Designing a nanobody against a putative maltose phosphorylase domain

The surface we are covering is built mostly from strands, with aromatic and aliphatic side chains on show and backbone available for hydrogen bonding. Beside them runs a proline-bearing loop near the N-terminus. This surface belongs to a putative maltose phosphorylase domain protein from Mycoplasmoides gallisepticum.

Here is the target: MNPILPKHWKELTYRFQYKNSQFKVVIKQDHFLIKTINNSHTQELIISDQKHLIDNELKRFEIKYD

And here is our starting nanobody: EVQLQASGGGLVQAGGSLRLSCAASRSLSYFVFMGWYRQAPGKQRELVASINRSGVRIYPDSVKGRFAISRDNAENTVYLQMNSLKPEDTAVYYCNTLDFDGRQFWGQGTQVTVSS

Co-folded model of the target and the binder:
């Protein structure tokens, strides 16, 4: 099975909870974006071993294939 | 249909370690995200760790440096190594996957209890 995304696939959304904050992740083929939603609090997440403050503005993270 | 089997929970003293396993009924290459969540009594289920198909890992700050998510594609299994456990880590832990169609699948929970 080829693990590469189908060529017609564009994006998915995914949501999760942490403490008092809800997050929305927009997953694309070569990057993902993440923000808090529903006026929830800014939180610190560790992404690729680095600290990031995630607030209500989309923050971009690159997806690199090994 | 995807089945996820979570295991590895138990009772452990503070400072101890546990390794959770989540065996999937199909290849992990079918998922865009795999992760672990936990839910303590009276609280909402919250993210503990996730790993995407390219290996990018997301952790909340509460588990930084203590928990590590990994996967074994040959065994179709996702792991959560939990070190330096604290009483506040006590919860039911669930594994979860997201496929290319946006469907989420959840395993049955495994109880982790950390005594002081």
């Amino acid at each position: 099975m080829n693990p590469i995304l189908p060529k017609h696939w564009k994006e998915l959304t995914y949501r999760f909870q942490y403490k008092n904050s809800q997050f929305k992740v927009v997953i694309k083929q070569d990057h993902f974006l993440i923000k808090t939603i529903n006026n929830s609090h800014t939180q610190e997440l560790i992404i690729s071993d680095q600290k990031h403050l995630i607030d209500n503005e989309l923050k971009r993270f690159e997806i690199k294939y090994d | 249909e995807v089945q996820l089997q979570a295991s590895g929970g138990g009772l452990v003293q503070a400072g101890g370690s546990l390794r959770l396993s989540c065996a999937a009924s199909r290849s992990l290459s079918y998922f865009v995200f795999m992760g672990w969540y936990r839910q303590a009594p009276g609280k909402q289920r919250e993210l503990v760790a996730s790993i995407n198909r390219s290996g990018v890992r997301i952790y909340p700050d509460s588990v930084k440096g203590r928990f590590a998510i990994s996967r074994d594609n040959a065994e179709n299994t996702v792991y959560l190594q939990m070190n330096s456990l604290k009483p506040e880590d006590t919860a039911v832990y669930y594994c979860n996957t997201l496929d290319f169609d946006g469907r989420q699948f959840w395993g049955q929970g495994t109880q982790v209890t950390v005594s002081s």

Every structure and outcome here is computed rather than measured, and could be mistaken. Residues are numbered sequentially along each chain, not by an antibody scheme.

In the starting model, the binder's CDR1 lies against target P3 and I27. CDR2 covers target F32 and I47 and pairs with the backbone of I46 and S48, while CDR3 meets target L5, P6, W9 and Y14. The framework joins in too, notably along the target's Y14 to K19 stretch. Each variant is made from the running best and compared with it.

1. It is through R57S that the binder is first modified, and its predicted affinity falls. This CDR2 position makes a backbone hydrogen bond with target S48, and serine keeps it. The contacts therefore don't explain the loss, and arginine stays.

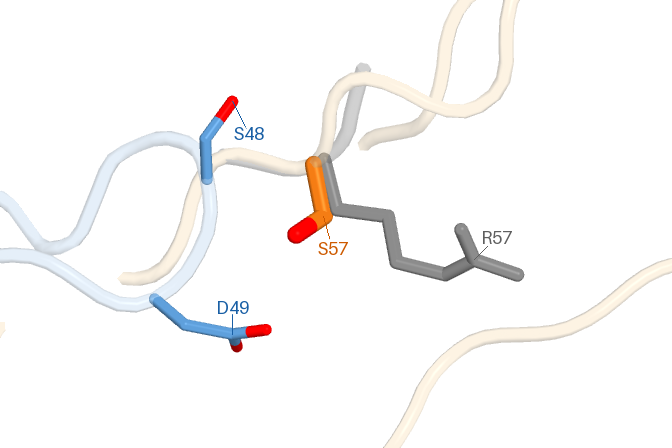
R57S beside target S48 and D49, with the old side chain gray, the new one orange and target residues blue. Throughout, dashed lines are the polar contacts of just the one model drawn; the text counts only contacts that most of the models share.

2. The N52Y variant, modelled with the target, seems about the same as a binder. In CDR2, asparagine only grazes target I63, whereas tyrosine rests against target I27, F32 and I63. A ring suits such a nonpolar patch, but the added contact brings no clear gain, and we leave it behind.

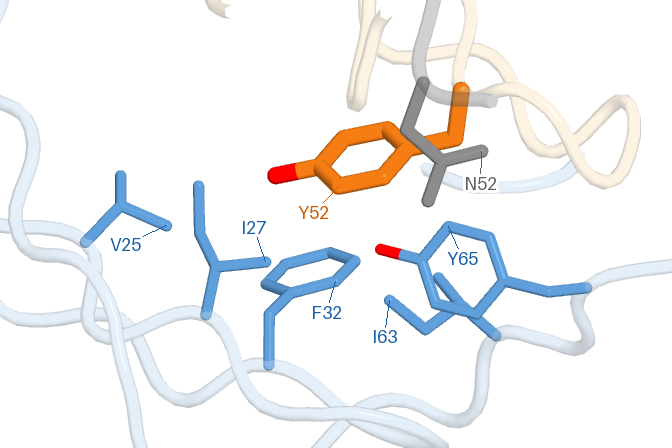
N52Y among target V25, I27, F32, I63 and Y65.

3. Following S29Y/Y30W/R53Q/G102L, the complex is predicted to be far less stable. Beforehand, binder S29 touches target P3, and binder R53 hydrogen-bonds to that proline's backbone while lying against target I4, L5 and Y65. The other two positions make little contact. The variant cannot be placed reliably, and we can't single out a culprit.

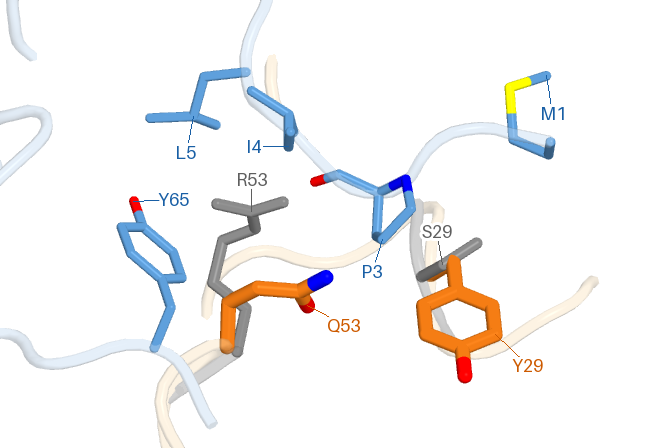
R53Q and S29Y near target P3, I4, L5 and Y65, with the variant laid onto the earlier design's pose.

4. Through Y30W/V56S/R57W/L98V, the binder changes in all three CDRs, and its predicted affinity falls sharply. No trustworthy pose emerges. Binder V56 had covered target F32, and binder L98 target Y14, so shrinking them may cost nonpolar contact, though the bulky tryptophans could also be responsible.

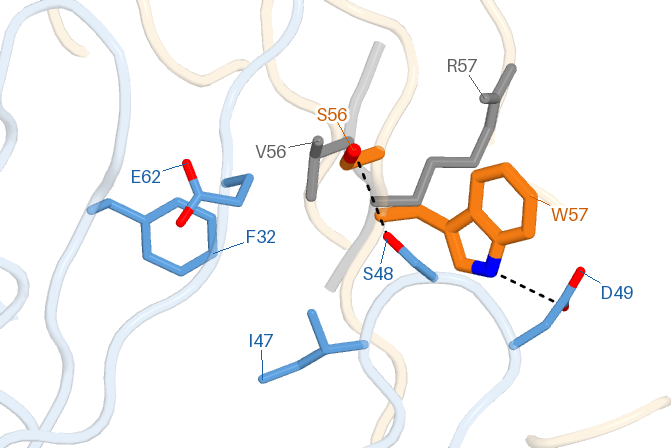
R57W and V56S with target F32, I47, S48, D49 and E62.

5. The I58V variant is, in the model, a far weaker binder. This CDR2 isoleucine sits against target F32 and I47, between binder residues that pair with the target's backbone. Valine is just one carbon smaller, yet the binding arrangement becomes uncertain. That suggests a snug fit that needs isoleucine's full reach.

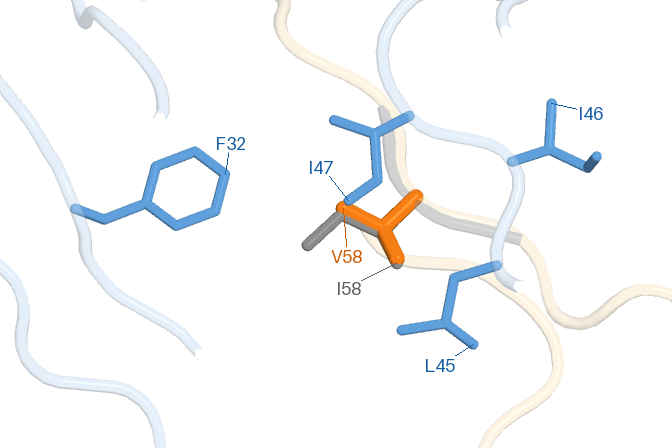
I58V beside target F32, L45, I46 and I47.

6. Following Y30F, the modelled complex is about equally stable. The CDR1 tyrosine has no consistent partner, while phenylalanine reaches target P3, and binder S54 gains a hydrogen bond to the backbone of target K64. These additions apparently count for little, so the starting design remains the running best.

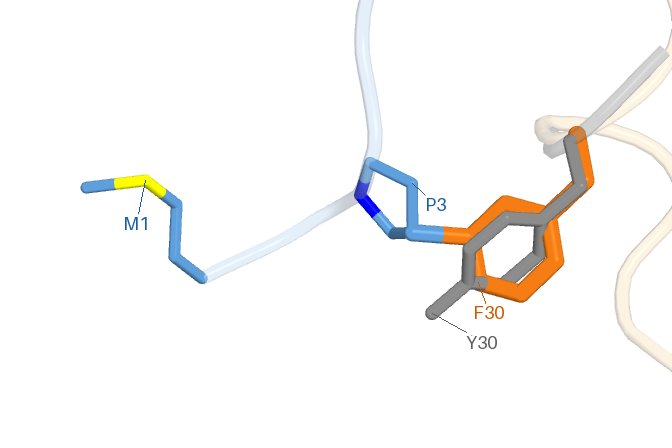
Y30F near target M1 and P3.

7. With F100R, the binder's predicted affinity falls. In CDR3, phenylalanine lies on target L5 and P6, and its backbone hydrogen-bonds to target W9. Arginine gives this up and merely brushes target L12, and binder D61 loses its backbone bond to target E44. A flexible, charged side chain is probably a poor substitute for a ring on this nonpolar loop.

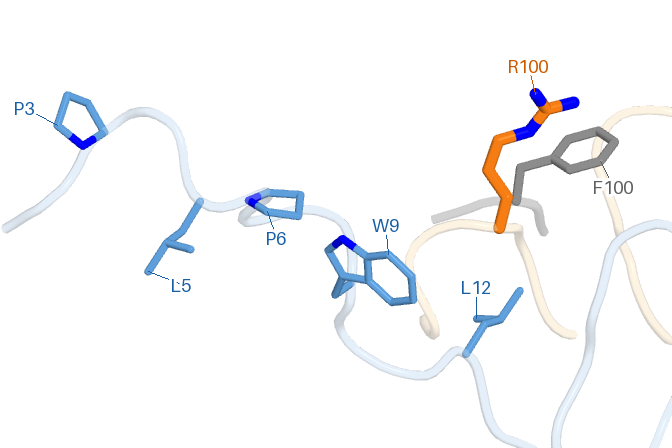
F100R among target P3, L5, P6, W9 and L12.

8. The V56I variant, modelled in complex, is seemingly a stronger binder. Valine in CDR2 contacts target F32, and isoleucine keeps that contact while extending to target I63. The extra carbon plausibly buries more hydrophobic surface. We carry V56I forward in the new running best.

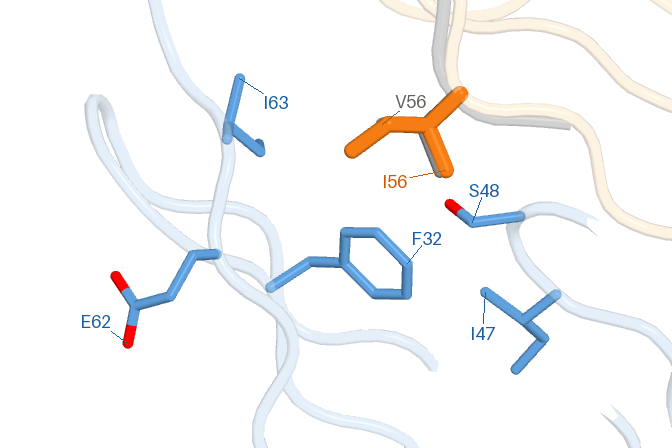
V56I with target F32, I47, S48, E62 and I63.

9. Following S50V/N52Y/R53W/I56G, all in CDR2, the complex is expected to be much less stable. The model offers no dependable placement. Glycine removes the side chain that spanned target F32 and I63, a plausible cost, but the three enlarged side chains, at positions with little previous contact, may matter too.

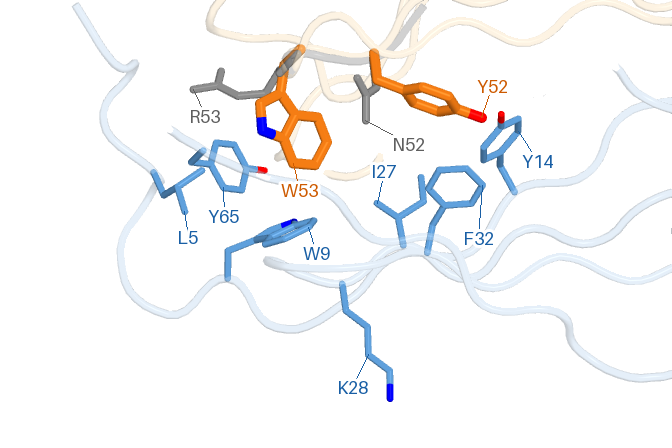
R53W and N52Y near target L5, W9, I27, F32 and Y65, with the variant laid onto the earlier design's pose.

10. The binder is next modified through R53V/I56Y/L98V/Q104V, and its computed affinity drops steeply. Tyrosine may be too large for isoleucine's place on target F32 and I63, and the CDR3 valines shorten side chains near target Y14. Without a reliable pose, both explanations remain guesses.

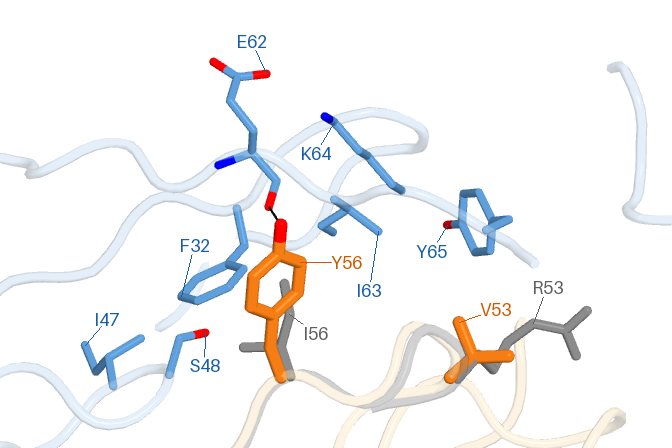
I56Y and R53V near target F32, I47, I63 and Y65.

11. The I58A variant is predicted to bind far more weakly. Alanine removes most of the side chain that met target F32 and I47, and the binder finds no convincing position. Together with I58V, this suggests that the site tolerates very little loss of bulk.

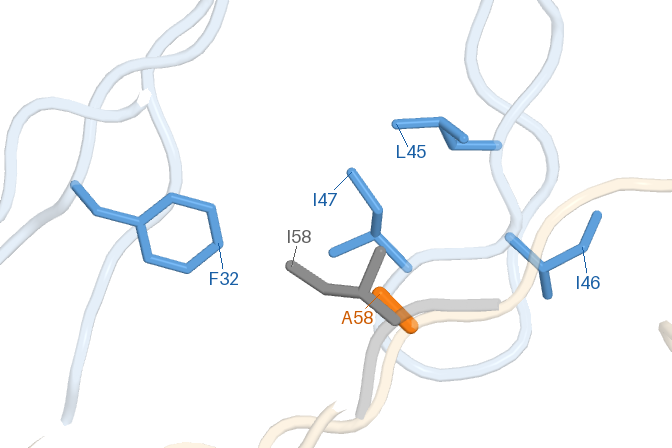
I58A beside target F32, L45, I46 and I47, with the variant laid onto the earlier design's pose.

12. Following F100Y, predicted stability is about the same. Tyrosine retains the contact with target L5 and the backbone hydrogen bond to target W9, though it loses packing against P6 and W9. Compared with arginine, keeping an aromatic ring seems to be what helps. The running best is unchanged.

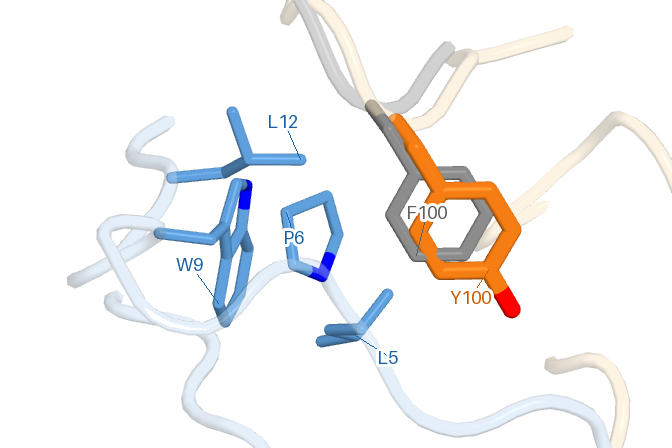
F100Y among target L5, P6, W9 and L12.

13. It is through S29F that CDR1 is modified, and predicted affinity rises. In the running best, serine has no lasting contact, whereas phenylalanine settles against target P3. Aromatic rings often stack well on proline, which may explain the gain. Binder V32 also reaches target L12, and binder R53 regains its hydrogen bond to the P3 backbone. We keep S29F alongside V56I.

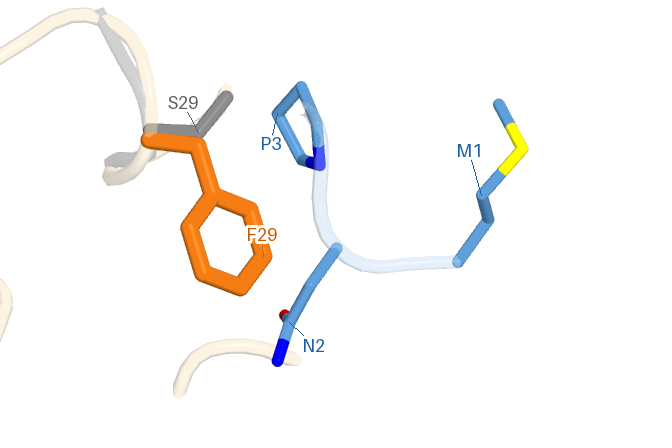
S29F beside target M1, N2 and P3.

14. The V32I/N52I/I56V/Y59W variant is modelled as a much weaker binder. Binder I32 adds target W9, binder I52 meets target F32, and binder W59 preserves the contacts with target I46. But valine at 56 loses target I63. In the framework, Y37 gains a hold on target Y14, while D61 trades its bonds to target Y18, K19 and E44 for a salt bridge with target K51. The losses may outweigh the gains, though no single change is isolated.

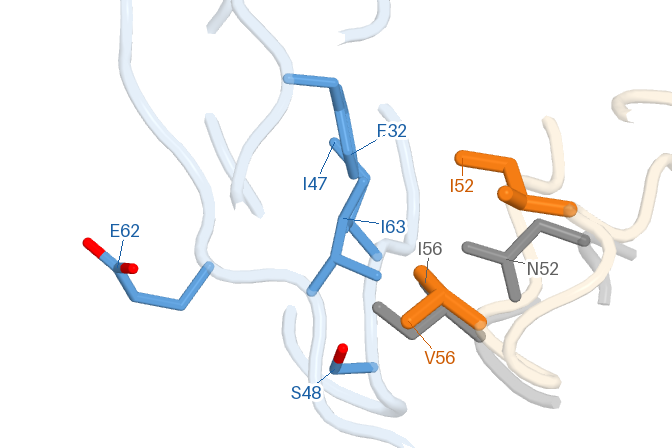
I56V and N52I with target F32, I47, S48, E62 and I63.

15. Following I56D, the computed complex is far less stable. Isoleucine's contacts with target F32 and I63 give way to an uncertain pose. Burying a carboxylate against nonpolar side chains is costly, which is a likely reason.

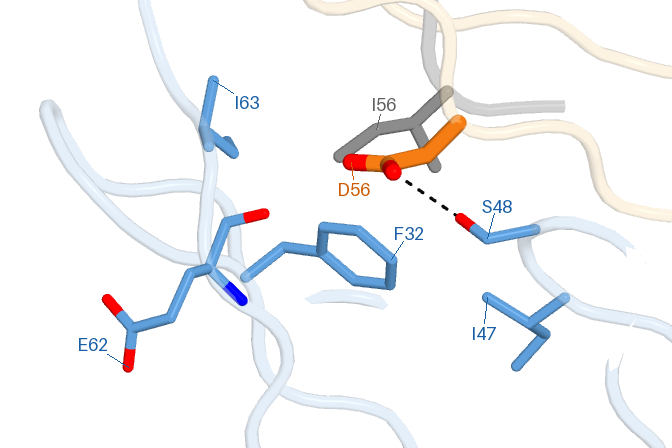
I56D with target F32, I47, S48, E62 and I63.

16. With F29Y/F33L/L98G/F100I, the binder's expected affinity falls a long way. All four original residues touch the target: F29 at P3, F33 at Y14, I27 and F32, L98 at Y14, and F100 at L5, P6 and W9. No credible pose remains, perhaps because too much packing is disturbed at once.

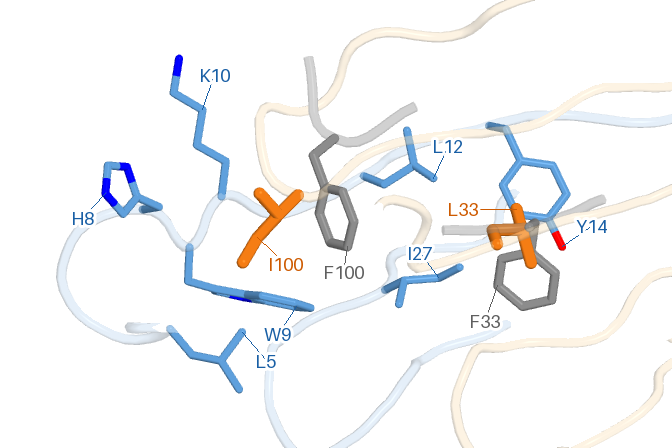
F100I and F33L near target L5, W9, L12, Y14 and I27.

17. The Y30S variant, as modelled, seems little different as a binder. Neither side chain holds a steady contact, which fits this CDR1 position's apparent tolerance. Binder R53 loses its bond to target P3, and binder K64 leaves target K51, at no evident cost. The running best stands.

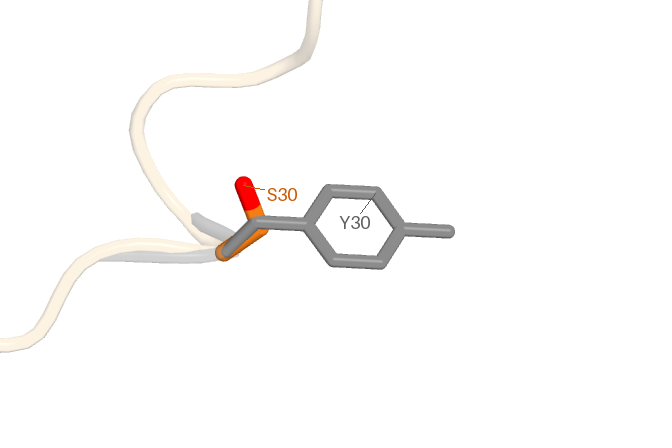
Y30S, with no target residue close enough to be drawn.

18. Following Y30S/F33L/N52F/F100Y, the complex is predicted to be more stable. Binder F52 covers target I27, F32 and I63, where asparagine hardly reached. Binder L33 keeps target Y14 but gives up I27 and F32. Binder Y100 rests on target P6 and W9, losing L5, and S30 stays uninvolved. Perhaps the smaller leucine makes room for the new ring, which would fit N52Y bringing no gain beside F33. That is only an inference, and we carry all four changes forward together.

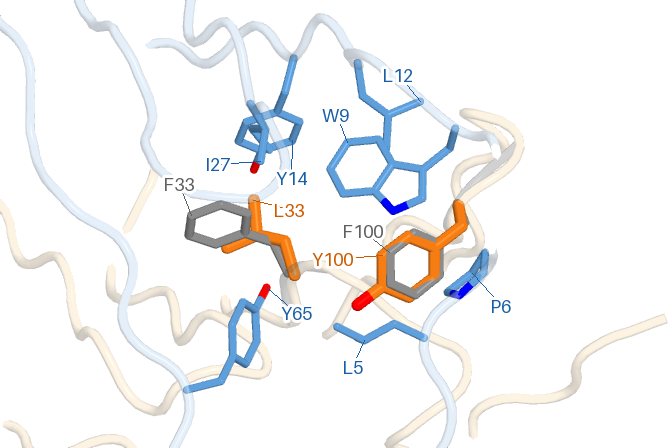
F100Y and F33L among target L5, P6, W9, Y14 and I27.

The best design overall carries S29F/Y30S/F33L/N52F/V56I/F100Y. It is predicted to bind far better than the start, with a confidently modelled interface.

Here is its sequence: EVQLQASGGGLVQAGGSLRLSCAASRSLFSFVLMGWYRQAPGKQRELVASIFRSGIRIYPDSVKGRFAISRDNAENTVYLQMNSLKPEDTAVYYCNTLDYDGRQFWGQGTQVTVSS

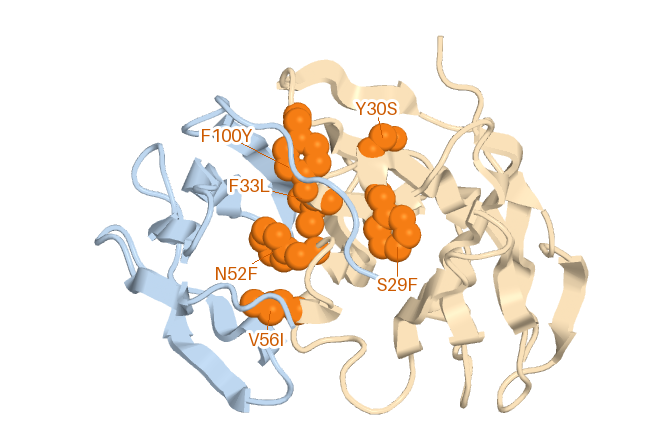
The whole final complex, with the target pale blue, the binder pale orange and side chains that differ from the start as orange spheres.

So what does this target want? The predictions favor closely fitted hydrophobic side chains from CDR2 over target I27, F32, I47 and I63. That means isoleucine at binder positions 56 and 58, each supported by single changes, and phenylalanine at 52 with leucine at 33, supported only as part of a group. On the target's N-terminal loop they favor rings: phenylalanine at binder 29, and phenylalanine or tyrosine at 100. Position 30 appears permissive.

The favored design also keeps the backbone pairing of binder R57 and Y59 with target S48 and I46, binder R53 on the N-terminal loop, and binder L98 on target Y14. Its framework contacts, including those of Y37, L47 and D61, remain too, though those residues are never varied.

The predictions argue against shrinking binder position 58, putting aspartate at 56 or arginine at 100, and swapping R57 for serine. Above all, they favor preserving the close fit around target F32, since extra contacts alone do not reliably improve a design.